Student: The starting design is an 83-residue minibinder against a 3-keto-disaccharide hydrolase from Pseudomonadota.

Target: MNIVRWSAAAAAITALTLTGCASHGPNAGFTPLLGSAQGLGAFERVAEANWTLVDGVLAADQGGKVPAYLVTRESYQDFVIRAEVWVSDDANSGIFFRCAEPKNINDKTCYEANLFDQRPDPSYGTGAIVNIAKVNPMPKAGGRWNTLEITAKGPQLTFVLNGQKTADVQDRQLSKGPVALQWGRGTVKFRKVEIKAL

Starting design: MVKYTEEQKEEYKKAAREFLKKHGLEDLIDSVEKTLDKSIDAGYPGIFIYESLHPDLSDFLRKGKSVEDFEDFLDVLEEVGKR

Computed backbone of the complex, before any changes:
């Protein structure tokens, strides 16, 4: 019950603390995407990469000639995504969201929050939402852990990379769909990937 | 940036057309050639020409082809780039 869950400073909720007190605090309402007991089985795989999930770190550094994705089984409309992502200098990675075709992931069927330092057109590289929101100058992500926060609320899309808002635009083309984690090239690692429905 | 000759550009486009025709994908020729024109005219290094075609995988899949069929297509274009 939404009313009870938020306004219930009532004692009845204290009996529910065994199920978690996450409704209060900085992570209130966030659900981890990498913490499932099923591990990688919690995702649908699109194309091939050598994904591993060890100690909460999802990693890949080898795959085919096409990008590979781990796609959530659940769809999301409005949300905040938080993630920490490590990429090599030559990596092509990103977080895709509102994917209209869960088995056909690309920058036309999804919004793409990009990590791609070596992109030939850098205006849609690291920090961009590809085809939607350009960056200038393009920040660099390679060789370190980066913090990502992506908000989609109605047509409002924001991308915060390492505490800097790199995209803040309106777009109405896509409204709902799963989230996908990309390996396109290089070494990519994800940890602390979480989502909060708005 | 790579400076491609018109002959190199036509070799890519010819290889793409031949593959697409052979595999019953003729209606994708215009879209693929537009992508090749854009990336080659912009001077993209060879690997990024191939990556520019990743969205066309969607059309292969919608036509009942596999990821492996699309990777075969990229292999053909990679061989052109080695000439």
């Amino acid at each position: 019950m939404n009313i009870v869950r938020w306004s219930a400073a009532a004692a009845a909720i204290t009996a529910l603390t065994l199920t978690g007190c996450a409704s209060h605090g900085p992570n209130a309402g966030f659900t981890p995407l990498l913490g499932s007991a099923q591990g990688l089985g919690a995702f649908e795989r699109v194309a091939e990469a050598n994904w591993t999930l060890v100690d909460g770190v999802l990693a890949a550094d080898q795959g085919g000639k096409v990008p590979a994705y781990l796609v959530t089984r659940e769809s999301y409309q409005d949300f905040v995504i938080r993630a920490e992502v490590w990429v090599s200098d030559d990596a092509n990675s990103g977080i895709f969201f509102r994917c209209a075709e869960p088995k056909n992931i690309n920058d036309k069927t999804c919004y793409e929050a990009n990590l791609f330092d070596q992109r030939p057109d850098p205006s849609y590289g690291t920090g961009a939402i590809v085809n939607i929101a350009k960056v200038n100058p393009m920040p660099k992500a390679g060789g370190r852990w980066n913090t990502l926060e992506i908000t989609a609320k109605g047509p409002q899309l924001t991308f915060v990379l390492n505490g800097q808002k790199t995209a803040d635009v309106q777009d109405r083309q896509l409204s709902k769909g799963p989230v996908a984690l990309q390996w396109g090239r290089g070494t990519v690692k994800f940890r602390k990937v979480e989502i909060k429905a708005l | 940036m790579v400076k491609y000759t018109e002959e190199q550009k036509e070799e890519y486009k010819k290889a793409a057309r031949e593959f697409l025709k052979k595999h019953g994908l003729e209606d994708l020729i215009d879209s693929v050639e537009k992508t090749l024109d854009k990336s080659i005219d912009a001077g993209y290094p060879g690997i990024f020409i191939y990556e520019s075609l990743h969205p066309d995988l969607s059309d292969f899949l919608r036509k009942g082809k596999s990821v492996e069929d699309f990777e075969d297509f990229l292999d053909v274009l990679e061989e052109v780039g080695k000439r």

How does it sit?

Tutor: Every structure and binding effect here is computed, not measured. Helix 3 runs across the site: Phe48 lies against target Phe116, Pro120 and Arg185, Glu51 pairs with that arginine, His54 hydrogen-bonds to the backbone of target Lys65, and Ser58 and Arg62 meet a polar loop. Helix 4 gathers around target Lys65 and Val66.

Student: What happens with Ser58 to Arg?

Tutor: Ser58 hydrogen-bonds to target Asn104 and Asn106. The variant comes out far behind in the prediction, with no reliable placement on the target. Arginine is probably too long for a spot that suits a small hydroxyl group.

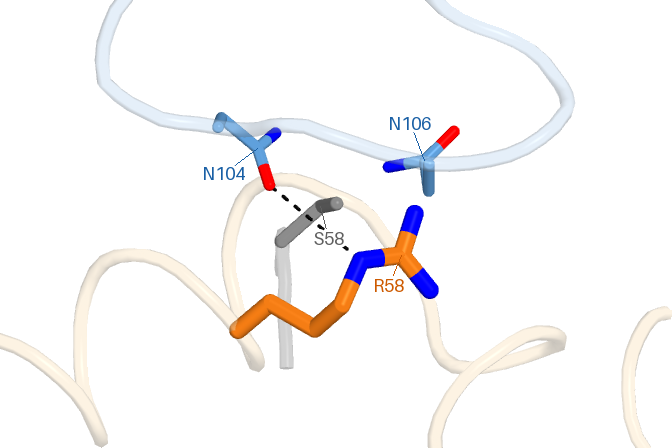
Ser58 to Arg near target Asn104 and Asn106, with the old side chain gray, the new one orange and target residues blue. These views use one predicted model apiece and draw its polar contacts as dashes; the text counts only contacts that most of the models share.

Student: And Leu57 to Lys?

Tutor: Leu57, on helix 3, rests against target Val66. The edit is predicted to weaken binding greatly, and the binder's position becomes uncertain. A charge may be poorly tolerated in these nonpolar surroundings.

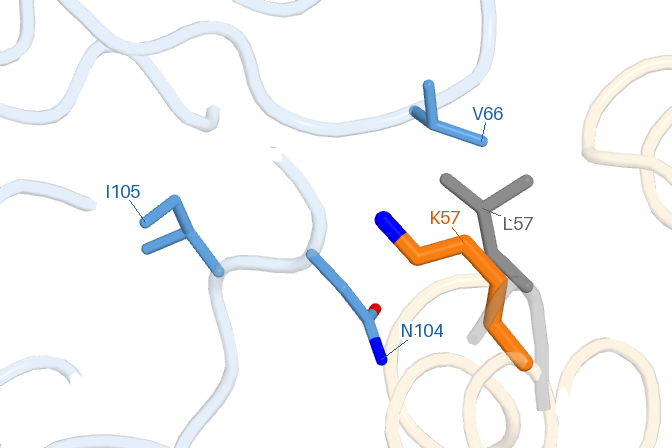
Leu57 to Lys near target Val66, Asn104 and Ile105.

Student: What about Phe70 to Met?

Tutor: Phe70 touches target Val66 from helix 4. The modelled interface improves, and this variant becomes the parent, the design that further edits build on. Met70 keeps the contact, while binder His54 and Leu57 ease off that valine. Binder Val67 now meets target Ala47, and Ser58 settles against target Asn106. Flexible methionine may let the helices seat more comfortably.

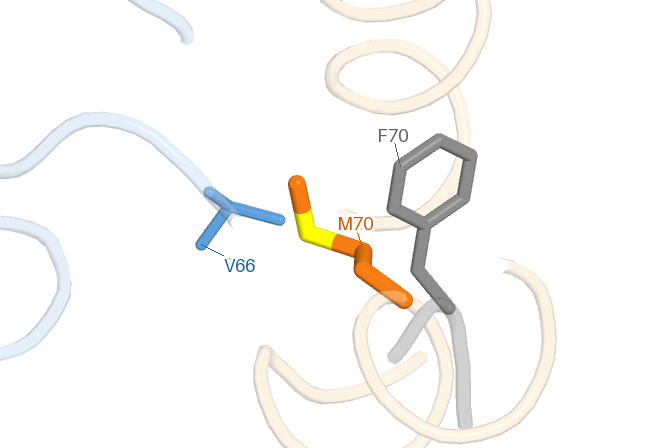
Phe70 to Met beside target Val66.

Student: How does Pro55 to Lys fare?

Tutor: Pro55, on helix 3, lies against target Asp107. The prediction is about level, so proline stays. The lysine touches target Lys108, bringing like charges together, which may offset gains elsewhere, such as binder Ile47 reaching target Arg185.

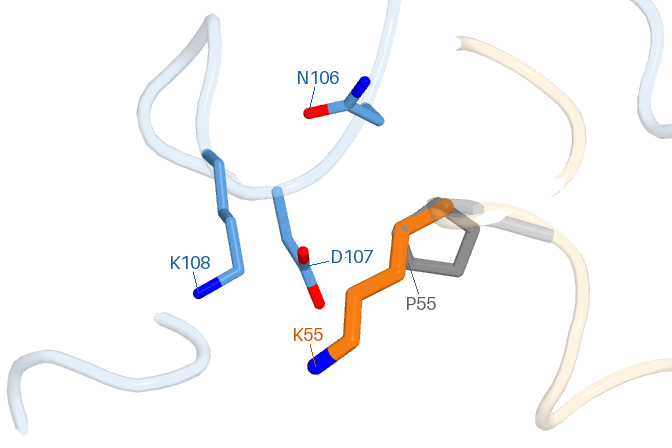
Pro55 to Lys near target Asn106, Asp107 and Lys108.

Student: What about Glu71 to Arg with Glu78 to Met?

Tutor: Both are on helix 4. Glu71 lies along target Gly64, Lys65 and Val66, hydrogen-bonding to that loop's backbone, and Glu78 forms a salt bridge with the lysine. The modelled interface deteriorates sharply, leaving no dependable arrangement. Removing acids around a lysine is a likely cause, though either edit could be responsible.

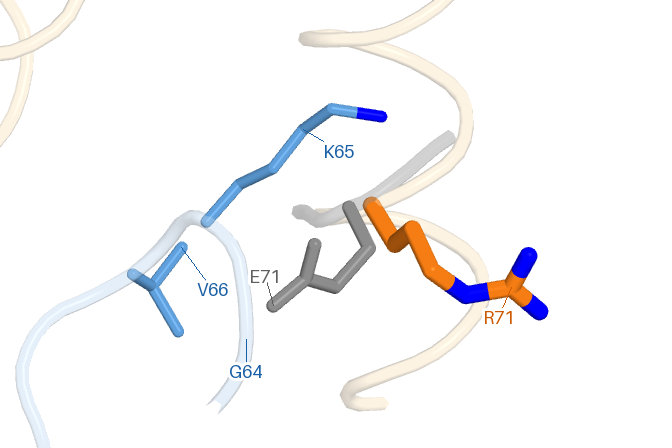
Glu71 to Arg, overlaid on the parent's pose, near target Gly64, Lys65 and Val66.

Student: And Asp56 to Pro with Leu57 to Ile?

Tutor: On helix 3, Asp56 has no lasting target contact, and Leu57 now only grazes target Val66. The pair comes out ahead in the prediction and is carried forward. Neither new residue holds the target steadily. Binder Val67 gains target Val66, while Ser58 sits less snugly against target Asn106. These contacts don't explain the gain, which may lie in the helix's own shape.

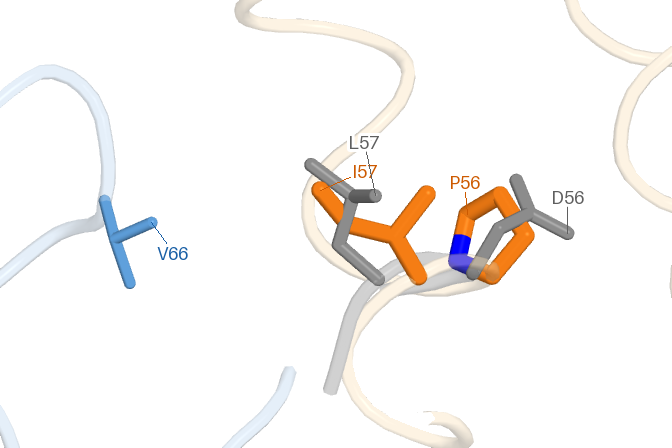
Leu57 to Ile and Asp56 to Pro, with target Val66.

Student: What does Phe48 to Met do?

Tutor: In this parent, the ring covers target Phe116, Gln118 and Pro120. The edit is predicted to weaken binding. Methionine loses target Phe116, although binder Glu51 regains its salt bridge to target Arg185. The patch seems to prefer a broad aromatic face.

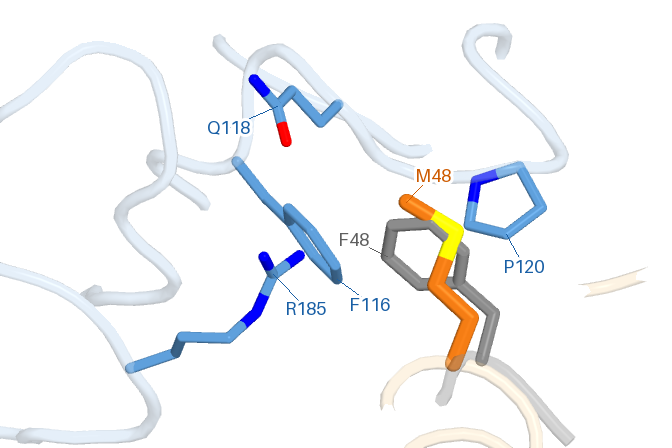
Phe48 to Met near target Phe116, Gln118, Pro120 and Arg185.

Student: And Glu71 to Pro with Leu74 to Asn?

Tutor: Glu71 holds the backbone of target Lys65 and Val66, and Leu74 leans on that lysine from helix 4. This variant falls far behind in the prediction and finds no convincing placement. Proline may distort the helix as well as remove hydrogen bonds, and asparagine offers less nonpolar surface.

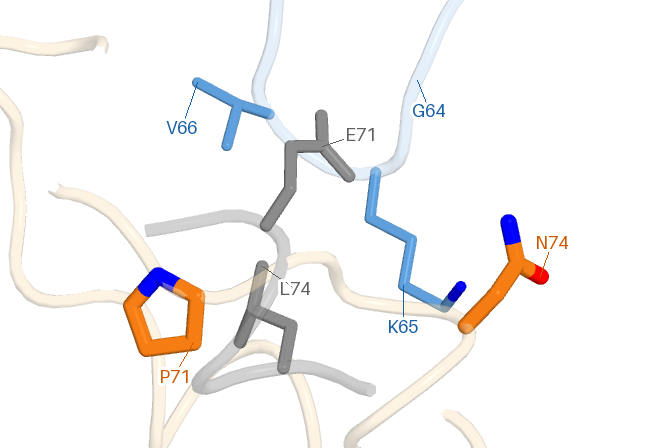
Leu74 to Asn and Glu71 to Pro, overlaid on the parent's pose, near target Gly64, Lys65 and Val66.

Student: What about Gly46 to Leu, Tyr50 to Leu and Leu61 to Tyr?

Tutor: All lie on helix 3. Gly46 and Tyr50 make no steady target contact, and Leu61 just brushes target Lys103 and Asn104. Together the edits are predicted to strengthen binding, giving a new parent. Tyr61 reaches target Val46, while neither new leucine engages the target. Binder Glu51, His54 and Asp59 pick up target Arg185, Val66 and Asn104, respectively, though binder Val67 and Glu71 give up some contact. Replacing glycine may also steady the helix, but no single edit can take the credit.

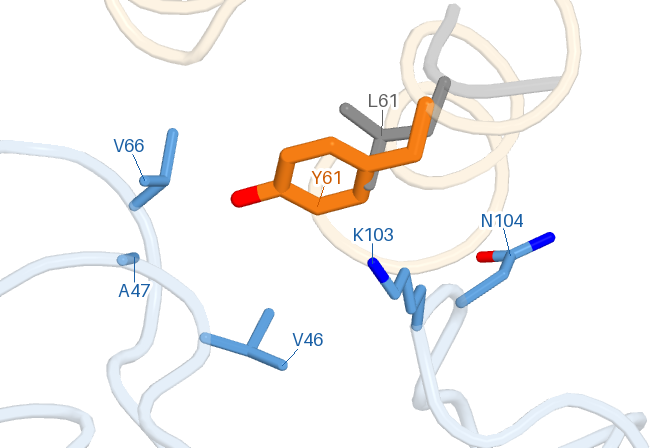
Leu61 to Tyr near target Val46, Ala47, Val66, Lys103 and Asn104.

Student: How about Ile40 to Phe with Tyr61 to Ile?

Tutor: Ile40, on helix 2, has no stable target contact, and Tyr61 touches target Val46. The modelled interface deteriorates. Phe40 makes no steady contact either, Ile61 only skims target Lys103, and binder Asp59 loses its bond to target Asn104, among other shifts. Either edit might change how helix 3 sits.

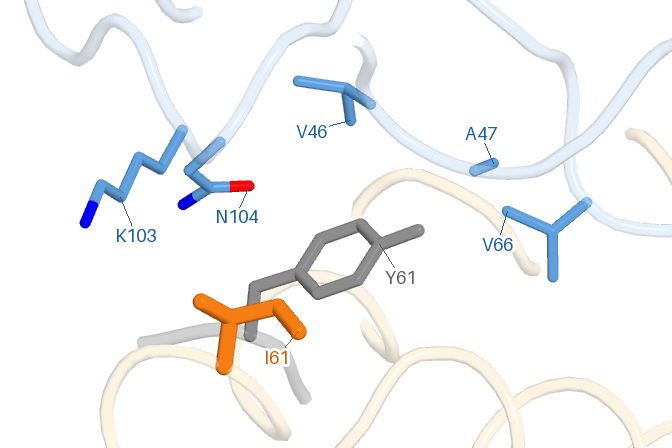
Tyr61 to Ile near target Val46, Ala47, Val66, Lys103 and Asn104.

Student: And Tyr44 to Phe, Phe48 to Ile and Ile57 to Leu?

Tutor: Tyr44, in a loop, shares target Pro120 with Phe48, which also meets target Phe116. Ile57 hardly reaches target Val66. The prediction puts this variant far behind. Phe44 and Ile48 keep the proline, but target Phe116 is lost, as is the bond from binder Ser58 to target Asn104. Leu57 has no steady contact. Losing the ring at position 48 is a plausible cause, as with methionine, though it isn't isolated here.

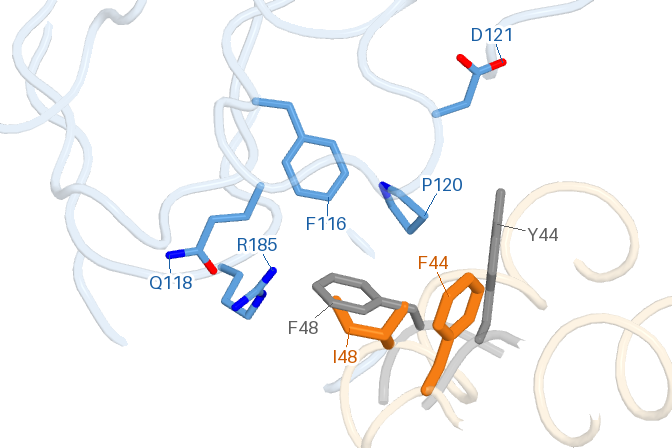
Phe48 to Ile and Tyr44 to Phe near target Phe116, Gln118, Pro120, Asp121 and Arg185.

Student: What of Phe48 to Val, Glu71 to Tyr and Asp75 to Arg?

Tutor: Phe48 covers target Phe116 and Pro120. On helix 4, Glu71 bonds to the backbone of target Lys65 and Asp75 pairs with its charge. Binding is predicted to weaken greatly, and no trustworthy pose emerges. The edits probably disturb both patches at once.

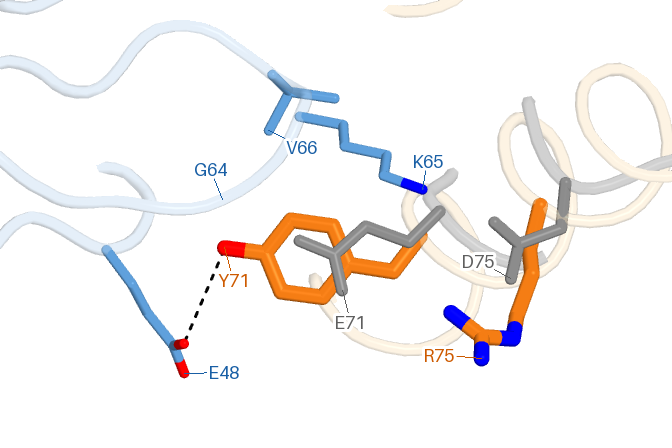
Glu71 to Tyr and Asp75 to Arg near target Glu48, Gly64, Lys65 and Val66.

Student: And Tyr44 to Trp?

Tutor: Tyr44 rests on target Pro120. Predicted binding is essentially unchanged, and the parent stays. Tryptophan touches the same proline, so the larger ring apparently adds little.

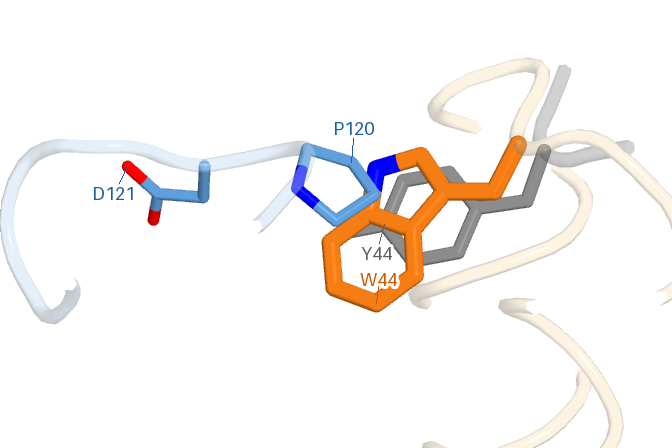
Tyr44 to Trp near target Pro120 and Asp121.

Student: What happens with Asp59 to Asn and Tyr61 to Asn?

Tutor: Asp59 hydrogen-bonds from helix 3 to target Asn104, and Tyr61 meets target Val46. The variant comes out roughly even in the prediction and isn't kept. Asn59 preserves the bond, while Asn61 merely brushes target Lys103 and Asn104. This suggests that neither the charge nor the tyrosine's contact is essential.

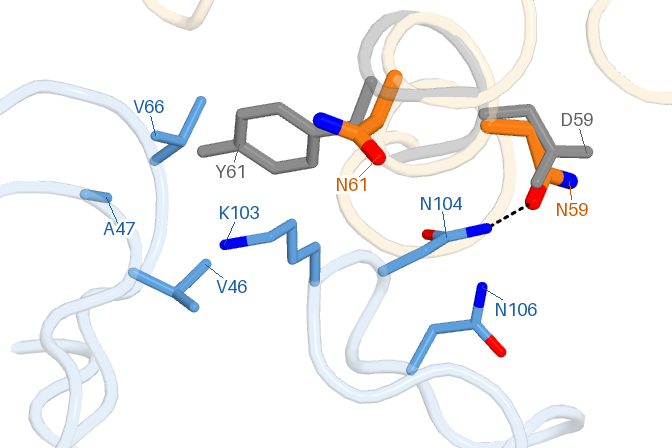
Tyr61 to Asn and Asp59 to Asn near target Val46, Lys103, Asn104 and Asn106.

Student: And Arg62 to Lys with Glu71 to Arg?

Tutor: Arg62 forms a salt bridge with target Glu101, and Glu71 holds the backbone of target Lys65. The modelled interface deteriorates badly. Lys62 keeps the bridge, but Arg71 loses the backbone bond and only grazes target Val66. That points toward position 71, where arginine cannot accept a hydrogen bond as glutamate does.

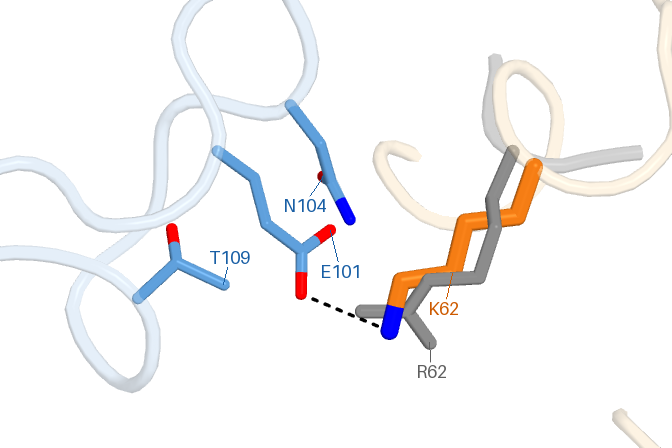
Arg62 to Lys near target Glu101, Asn104 and Thr109.

Student: How about Tyr44 to Lys, Glu71 to Asp and Asp75 to Leu?

Tutor: Tyr44 touches target Pro120, and both acids engage target Lys65. The variant lands far behind in the prediction, without a reliable docking position. Aspartate may be too short to replace glutamate, but the lost ring and salt bridge could matter as much.

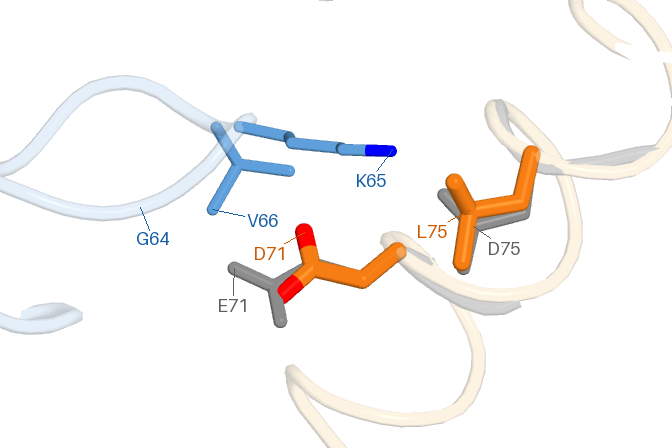
Glu71 to Asp and Asp75 to Leu, overlaid on the parent's pose, near target Gly64, Lys65 and Val66.

Student: And Tyr61 to Leu, Met70 to Phe and Val76 to Ala?

Tutor: Tyr61 meets target Val46, Met70 meets target Val66, and Val76, on helix 4, has no steady target contact. These edits are predicted to weaken binding substantially. Leu61 scarcely reaches target Lys103, Phe70 still touches target Val66, and Ala76 remains unengaged. Binder Ser58 and Asp59 lose their bonds to target Asn106 and Asn104, respectively. Undoing the helpful methionine edit probably contributes.

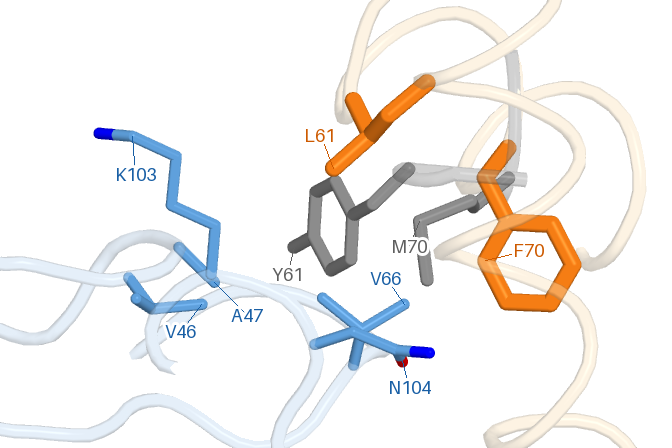
Tyr61 to Leu and Met70 to Phe near target Val46, Ala47, Val66, Lys103 and Asn104.

Student: Which design is best overall?

Tutor: The one carrying Phe70 to Met, Asp56 to Pro, Leu57 to Ile, Gly46 to Leu, Tyr50 to Leu and Leu61 to Tyr. It comes out far ahead of the start in the prediction, with a confidently modelled interface.

Final design: MVKYTEEQKEEYKKAAREFLKKHGLEDLIDSVEKTLDKSIDAGYPLIFILESLHPPISDFYRKGKSVEDMEDFLDVLEEVGKR

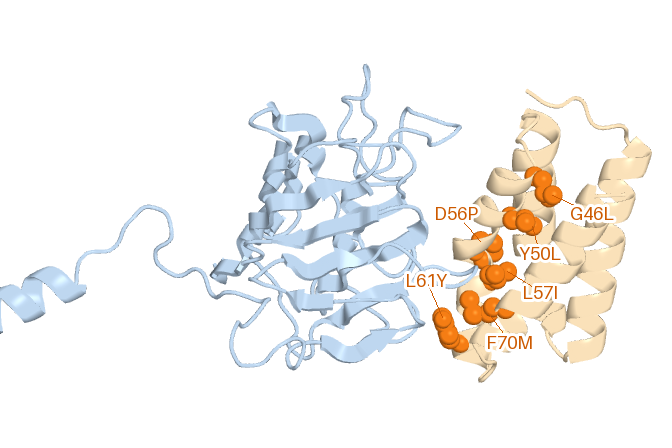
The final complex, with the target pale blue, the binder pale orange and side chains that differ from the start as orange spheres.

Student: So what does this target want from a binder?

Tutor: Around target Lys65, the predictions favor glutamate at binder position 71, supported by acids at 75 and 78 and leucine at 74, although these were never edited alone. They favor an aromatic ring at 48 against target Phe116 and Pro120, a small hydrogen-bonding residue at 58, a nonpolar one at 57, and methionine over phenylalanine at 70. The best design also keeps Glu51 and Arg62 in salt bridges and His54 on the target's backbone. Binder positions 44, 55, 59 and 61 allow some variation. The predictions argue against long positive side chains at 57 or 58, losing the ring at 48, and stripping the acids that face target Lys65.